# Minibinder design against a Shewanella DUF3168 protein

The target was a DUF3168 domain-containing protein from Shewanella.

Target sequence: MIDIALKDELEKLSMVPVYFMVAPESAIDNFIVITPLANQFNAAMDPRYHVNFQISVYNKSVLNGRILQGVIFDKFYGYSGDINSAKESYRVLNVNLMEQQPIFENDTKLYQFITDINLTMNNR

Starting binder: SLREKLEALKEAAKSIQSMELPELIDLYARFLELMEEEPDEDFHAEAEEAAQRVKARMREVVHQ

Every structure and binding outcome here was computed, and none was measured.

Design 1. V62→D changed a residue in the binder's third helix that lay against target L13, V71 and K75, with a backbone hydrogen bond to K75. According to the structural model, the mutation greatly decreased binding, so the starting binder remained the baseline. The variant could not be placed reliably on the target. Aspartate probably suited the nonpolar surface of L13 and V71 poorly, and it may also have been repelled by the target's nearby D74.

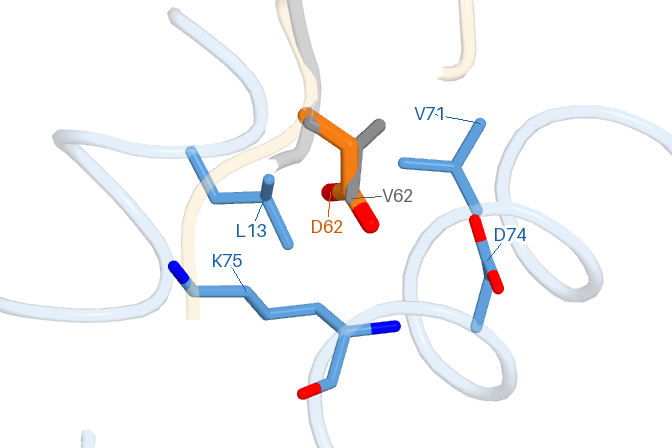
V62→D overlaid on the earlier pose, with the old side chain in gray, the new one in orange and target L13, V71, D74 and K75 in blue. Here and below, any dashes link polar atoms that lie close in one sampled model; only those that persist from model to model count as bonds in the text.

Design 2. L21→N altered a leucine in the binder's second helix that rested against target S14 and V71. The predicted consequence was much weaker binding, and the mutation was dropped. N21 formed a hydrogen bond to the backbone of target L13 but lost the leucine's packing. The new bond apparently could not make up for the missing nonpolar contact with V71.

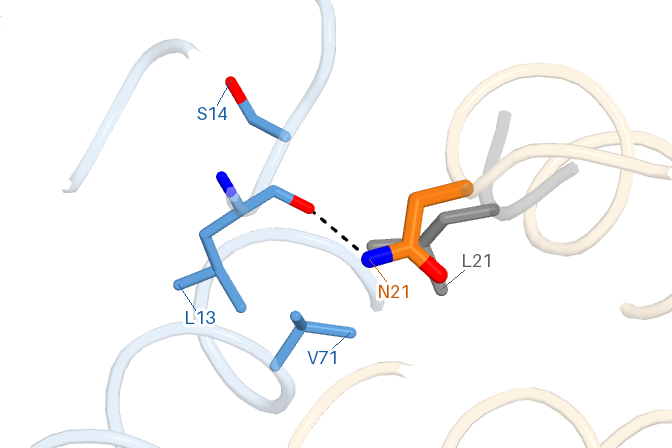
L21→N with target L13, S14 and V71.

Design 3. R59→K replaced a third-helix arginine that only grazed target D74. The predicted binding outlook was neutral, and the baseline kept its arginine. K59 grazed D74 in the same way, so keeping a positive charge at this marginal contact seemed to leave little changed.

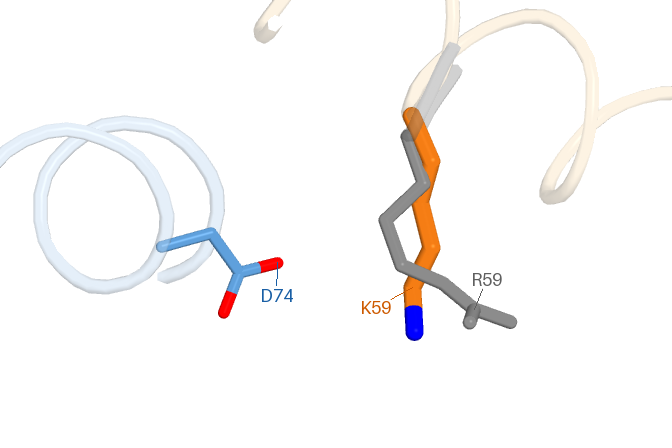
R59→K beside target D74.

Design 4. I25→E, D26→N and E33→F all fell in the binder's second helix. I25 had nestled against target N64, I67 and L68, D26 had hydrogen-bonded to N64, and E33 had leaned on L63. This binder was predicted to be a far weaker hit than the baseline and was set aside. No dependable binding arrangement emerged. A charged glutamate facing target I67 and L68 was a plausible cause, although the three mutations could not be separated.

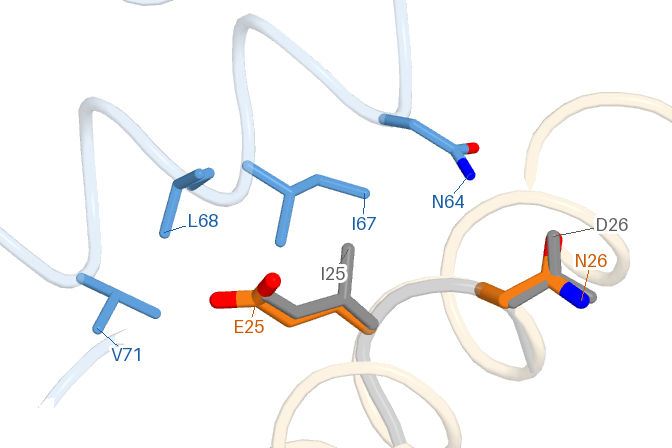
I25→E and D26→N overlaid on the earlier pose, with target N64, I67, L68 and V71.

Design 5. E33→I changed the binder's contact with target L63, while M58→Q replaced a third-helix methionine that brushed target I67 and V71. In this variant, the binder's modelled hold on the target was much weaker, and neither mutation was kept. Its position on the target was uncertain. Glutamine may have been too polar for the edge of that hydrophobic patch, or the β-branched isoleucine may have unsettled the second helix.

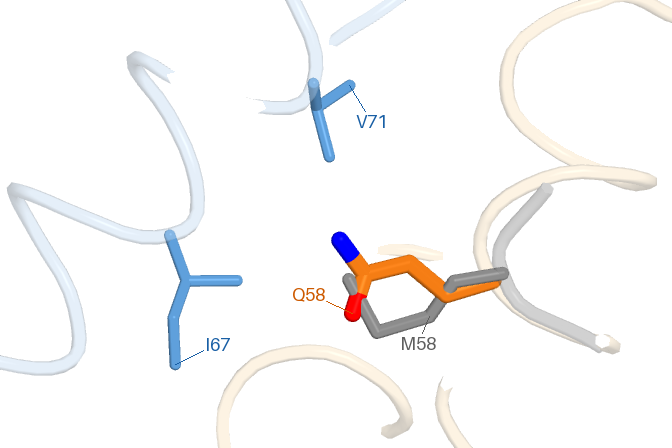
M58→Q overlaid on the earlier pose, with target I67 and V71.

Design 6. E20→M changed a binder loop residue lying against target M15, and A29→Q enlarged a second-helix residue in light contact with target L63, N64 and I67. The pair severely compromised predicted affinity and was discarded. The model found no convincing placement for the binder. Glutamine may have crowded the spot where alanine let the helix approach the target, but neither mutation was tested alone.

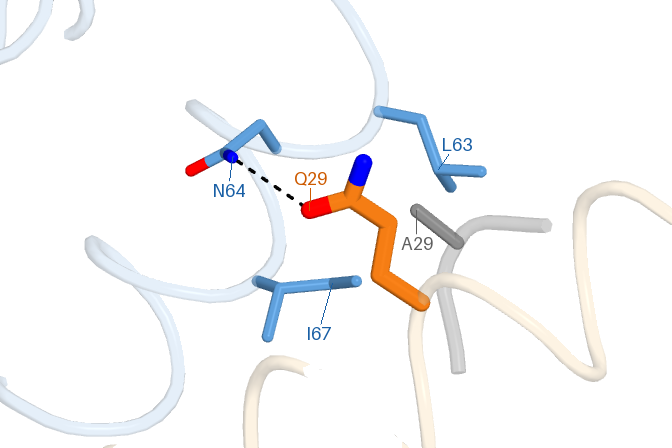
A29→Q with target L63, N64 and I67.

Design 7. P22→D and L32→Q were made in the binder's second helix, where P22 sat against target M15 and L32 skimmed L63 and I67. According to the structural model, they sharply decreased binding, and the baseline stood. The complex was too uncertain to read new contacts from. Both mutations put polar groups next to nonpolar target side chains, so either could have contributed.

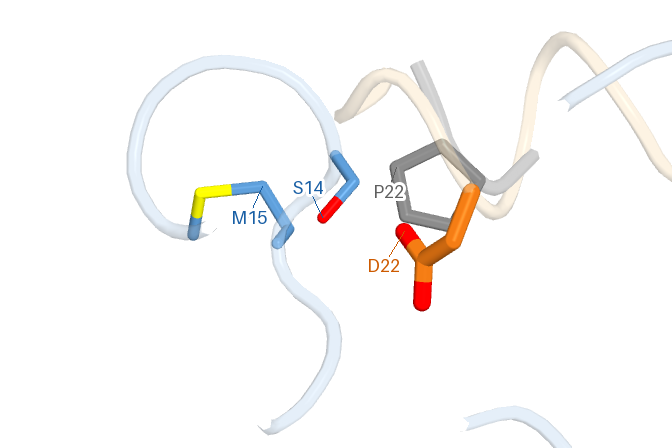
P22→D with target S14 and M15.

Design 8. P22→R, R30→N and V62→I touched three parts of the binder's interface. P22 had contacted target M15, R30 had hydrogen-bonded to N64, and V62 had met L13, V71 and K75. The predicted consequence was greatly weakened binding, so none was retained. No trustworthy pose was obtained. Losing the proline, shortening the arginine and enlarging the valine were all possible causes.

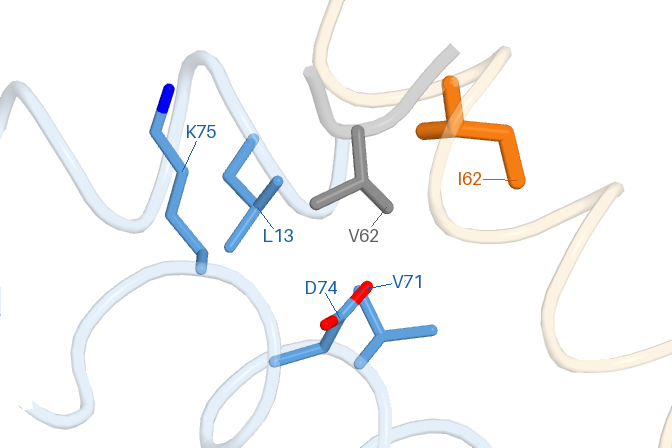
V62→I overlaid on the earlier pose, with target L13, V71, D74 and K75.

Design 9. E20→F replaced the binder's loop glutamate beside target M15, and E38→D shortened a loop residue that had no consistent target contact. The predicted binding outlook was positive, and this design became the baseline. F20 still lay against M15, while D38 made no steady contact. An aromatic ring is a more natural partner for methionine than a carboxylate is, which made F20 the likelier source of the gain, though it was not isolated.

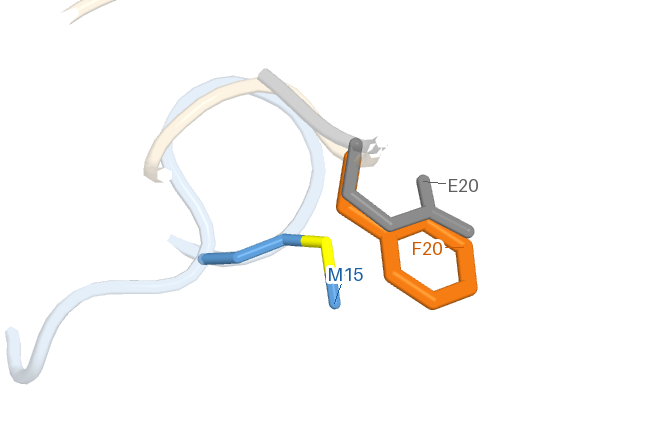
E20→F beside target M15.

Design 10. P22→W and V62→W put tryptophans at two binder positions. In the baseline, P22 contacted target M15, and V62 contacted L13, V71, D74 and K75. This binder was predicted to be a weaker hit than the baseline and was not adopted. W22 lay against target M15 and V16 and made a backbone-to-backbone hydrogen bond with S14, which binder L21 now also touched. W62 met target V71 and hydrogen-bonded to D74 and, through backbone, to K75, but it lost L13. The added contacts did not explain the decline, though losing L13 or straining to fit two large rings might have.

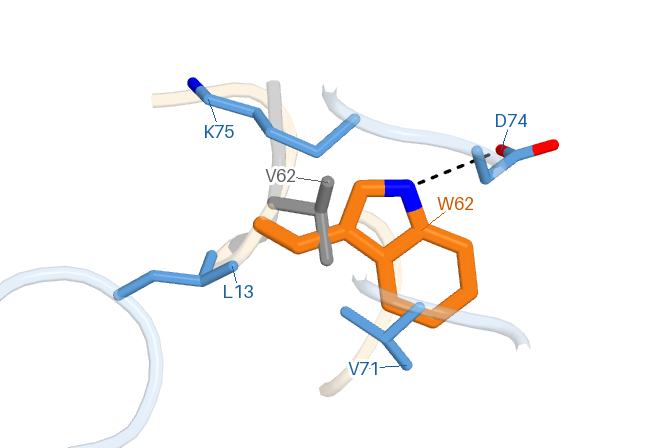
V62→W with target L13, V71, D74 and K75.

Design 11. L21→M changed the second-helix leucine, which in the baseline sat against target L13 and V71. In the L21→M variant, the binder's predicted hold on the target was stronger, and it became the baseline, carrying F20 and D38 along. M21 contacted target S14 and V71, while binder V62 lost its contact with V71. As the only mutation, it accounted for the gain. Unlike the asparagine of design 2, methionine kept the position nonpolar, and its flexible, unbranched chain may have fitted better than leucine.

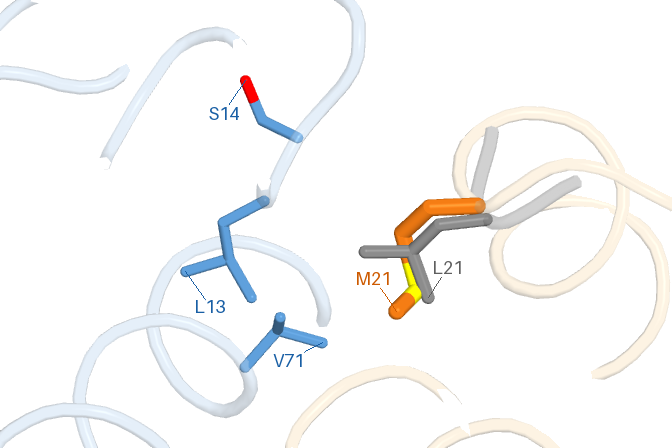
L21→M with target L13, S14 and V71.

Design 12. I25→M, A29→D and E33→F ran along one face of the binder's second helix. I25 had been seated against target N64, I67, L68 and V71, A29 had rested on L63, and E33 had just reached L63. The mutations heavily compromised predicted affinity and were not kept. The binder had no well-defined position on the target. As in design 6, a larger polar residue at position 29 was a suspect, but the other two changes could also have spoiled the fit.

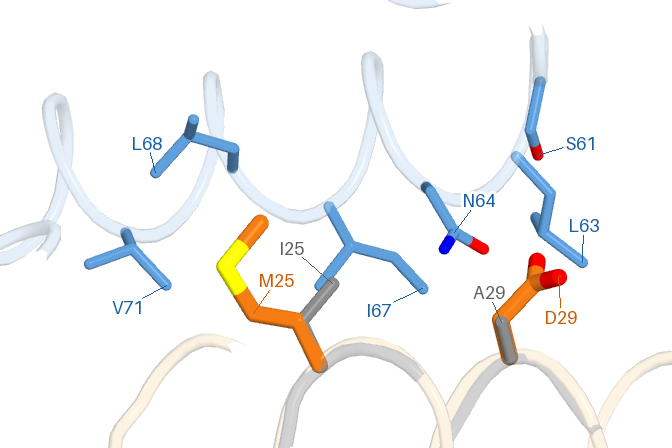
I25→M and A29→D overlaid on the earlier pose, with target L63, N64, I67, L68 and V71.

Design 13. E37→A trimmed a second-helix glutamate with no lasting target contact. According to the structural model, it left binding essentially unaffected, and the baseline was unchanged. A37 made no steady contact either, consistent with a position outside the interface.

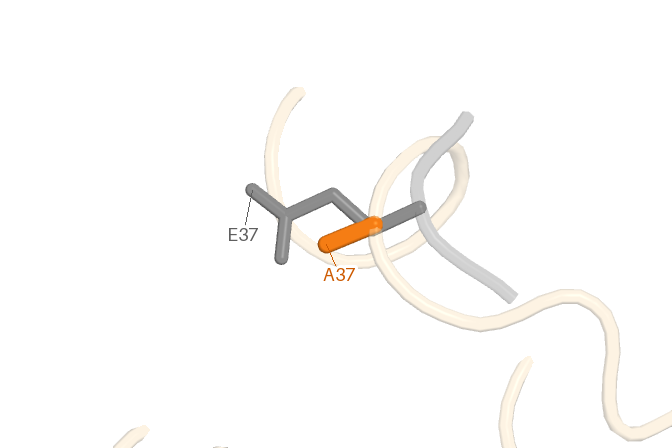
E37→A, with no target residue close enough to be drawn.

Design 14. I25→P and E33→K altered the binder's second helix, and R59→Q its third. I25 had contacted target N64, I67, L68 and V71, E33 had grazed L63, and R59 formed a salt bridge with D74 in this baseline. The predicted consequence was far weaker binding, and all three were dropped. The model could not settle on a reliable complex. Proline within a helix lacks the amide hydrogen needed for backbone bonding, so it may have distorted this central contact. Glutamine also could not form the salt bridge, and the individual effects remained unresolved.

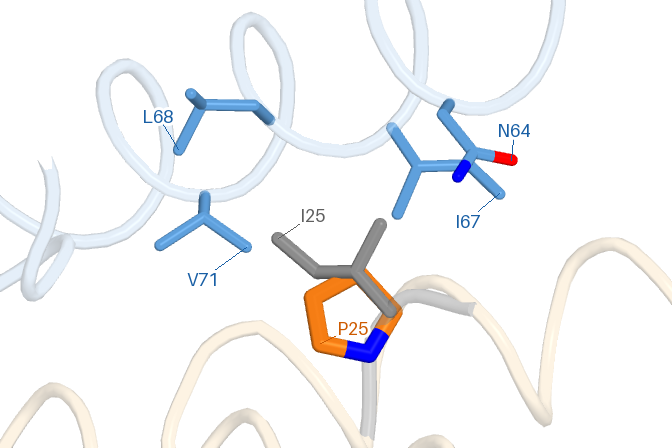
I25→P overlaid on the earlier pose, with target N64, I67, L68 and V71.

Design 15. F20→I replaced the binder's loop phenylalanine, which by now only brushed target M15. D42→G and V61→I changed third-helix residues with no steady target contact. The predicted binding outlook was positive, and all three mutations entered the baseline. I20 sat more firmly against target M15, I61 just reached L13, and G42 still had no regular contact. Closer nonpolar contact at positions 20 and 61 was a reasonable explanation, but no single mutation could be credited.

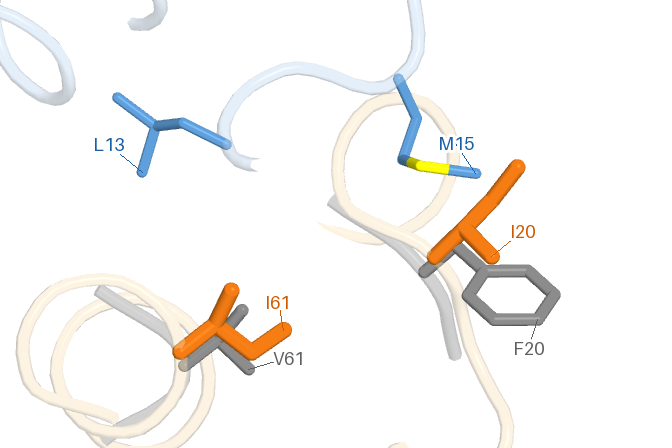
F20→I and V61→I with target L13 and M15.

Design 16. M21→L and I61→V restored two of the binder's starting residues. M21 had lain against target S14 and V71, and I61 had lightly touched L13. This binder was predicted to be a much weaker hit than the baseline, which kept M21 and I61. L21 only skimmed target L13, S14 and V71, and V61 no longer reached the target consistently. Elsewhere, binder E33 gained contact with target L63, H63 hydrogen-bonded to D74, and V62 exchanged D74 for V71. Looser packing around position 21 was a likely factor, in agreement with design 11, though the shorter residue at 61 may have added to the loss.

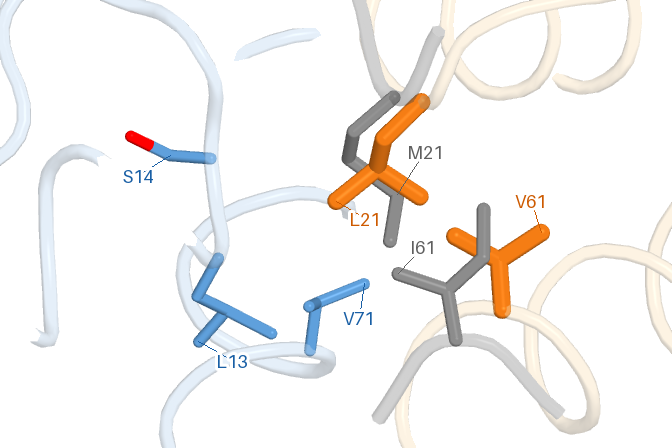
M21→L and I61→V with target L13, S14 and V71.

Design 17. V62→L lengthened the third-helix residue that contacted target L13, D74 and K75. In the V62→L variant, the binder's modelled hold on the target was far weaker, and valine was retained. L62 met target L13 and V71 but lost D74 and K75. At target L63, binder E33 gained contact and A29 lost it. The larger side chain may have shifted the binder slightly, suggesting that this site needed valine's compact shape as well as its nonpolar character.

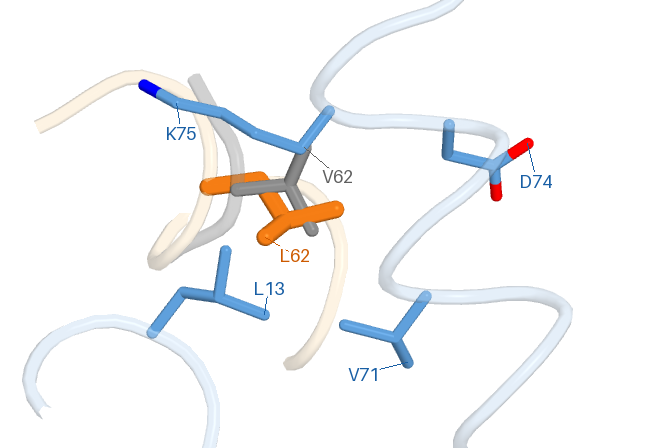
V62→L with target L13, V71, D74 and K75.

The best binder overall was design 15, which carried E20→I, L21→M, E38→D, D42→G and V61→I relative to the start. It was predicted to bind far better than the starting binder, and its interface was modelled with confidence.

Final binder: SLREKLEALKEAAKSIQSMIMPELIDLYARFLELMEEDPDEGFHAEAEEAAQRVKARMREIVHQ

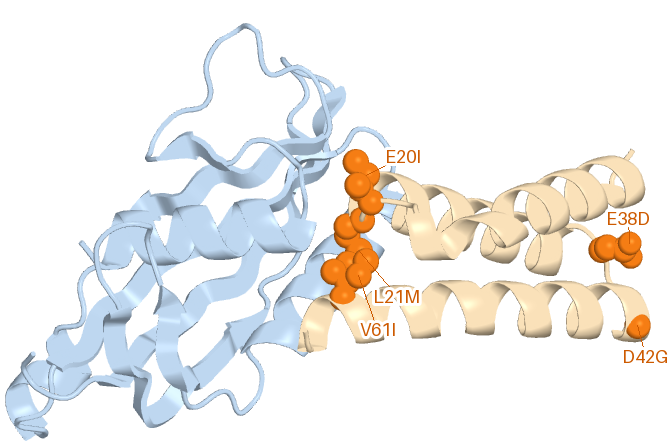
The final complex, with the target in pale blue, the binder in pale orange and side chains that differ from the start as orange spheres.

For this target, the predictions favored a mostly nonpolar binder surface spanning target L13 to M15 and the helix from L63 to K75. Binder I20 and P22 covered target M15, and M21 reached S14 and V71. Position 21 gave the clearest evidence, with methionine preferred to leucine and asparagine much worse. Isoleucine at 20 and 61 belonged to a favorable combination, though neither was tested alone.

Along the target helix, the favored binder placed I25 against N64, I67 and L68, Y28 against I67, and A29 and L32 against L63, with D26 hydrogen-bonded to N64. Every design that changed binder P22, I25 or A29 fared worse, always alongside other mutations, so keeping proline, a branched hydrophobe and a small residue there was the cautious choice. Binder position 62, facing target L13, D74 and K75, favored compact valine, since both aspartate and leucine were strongly disfavored on their own. Lysine at binder position 59 and alanine at 37 were tolerated. The predictions argued for avoiding polar or charged groups on the hydrophobic patch, proline in the middle of the contact helix, and extra bulk at position 62, even where a mutation offered a new hydrogen bond.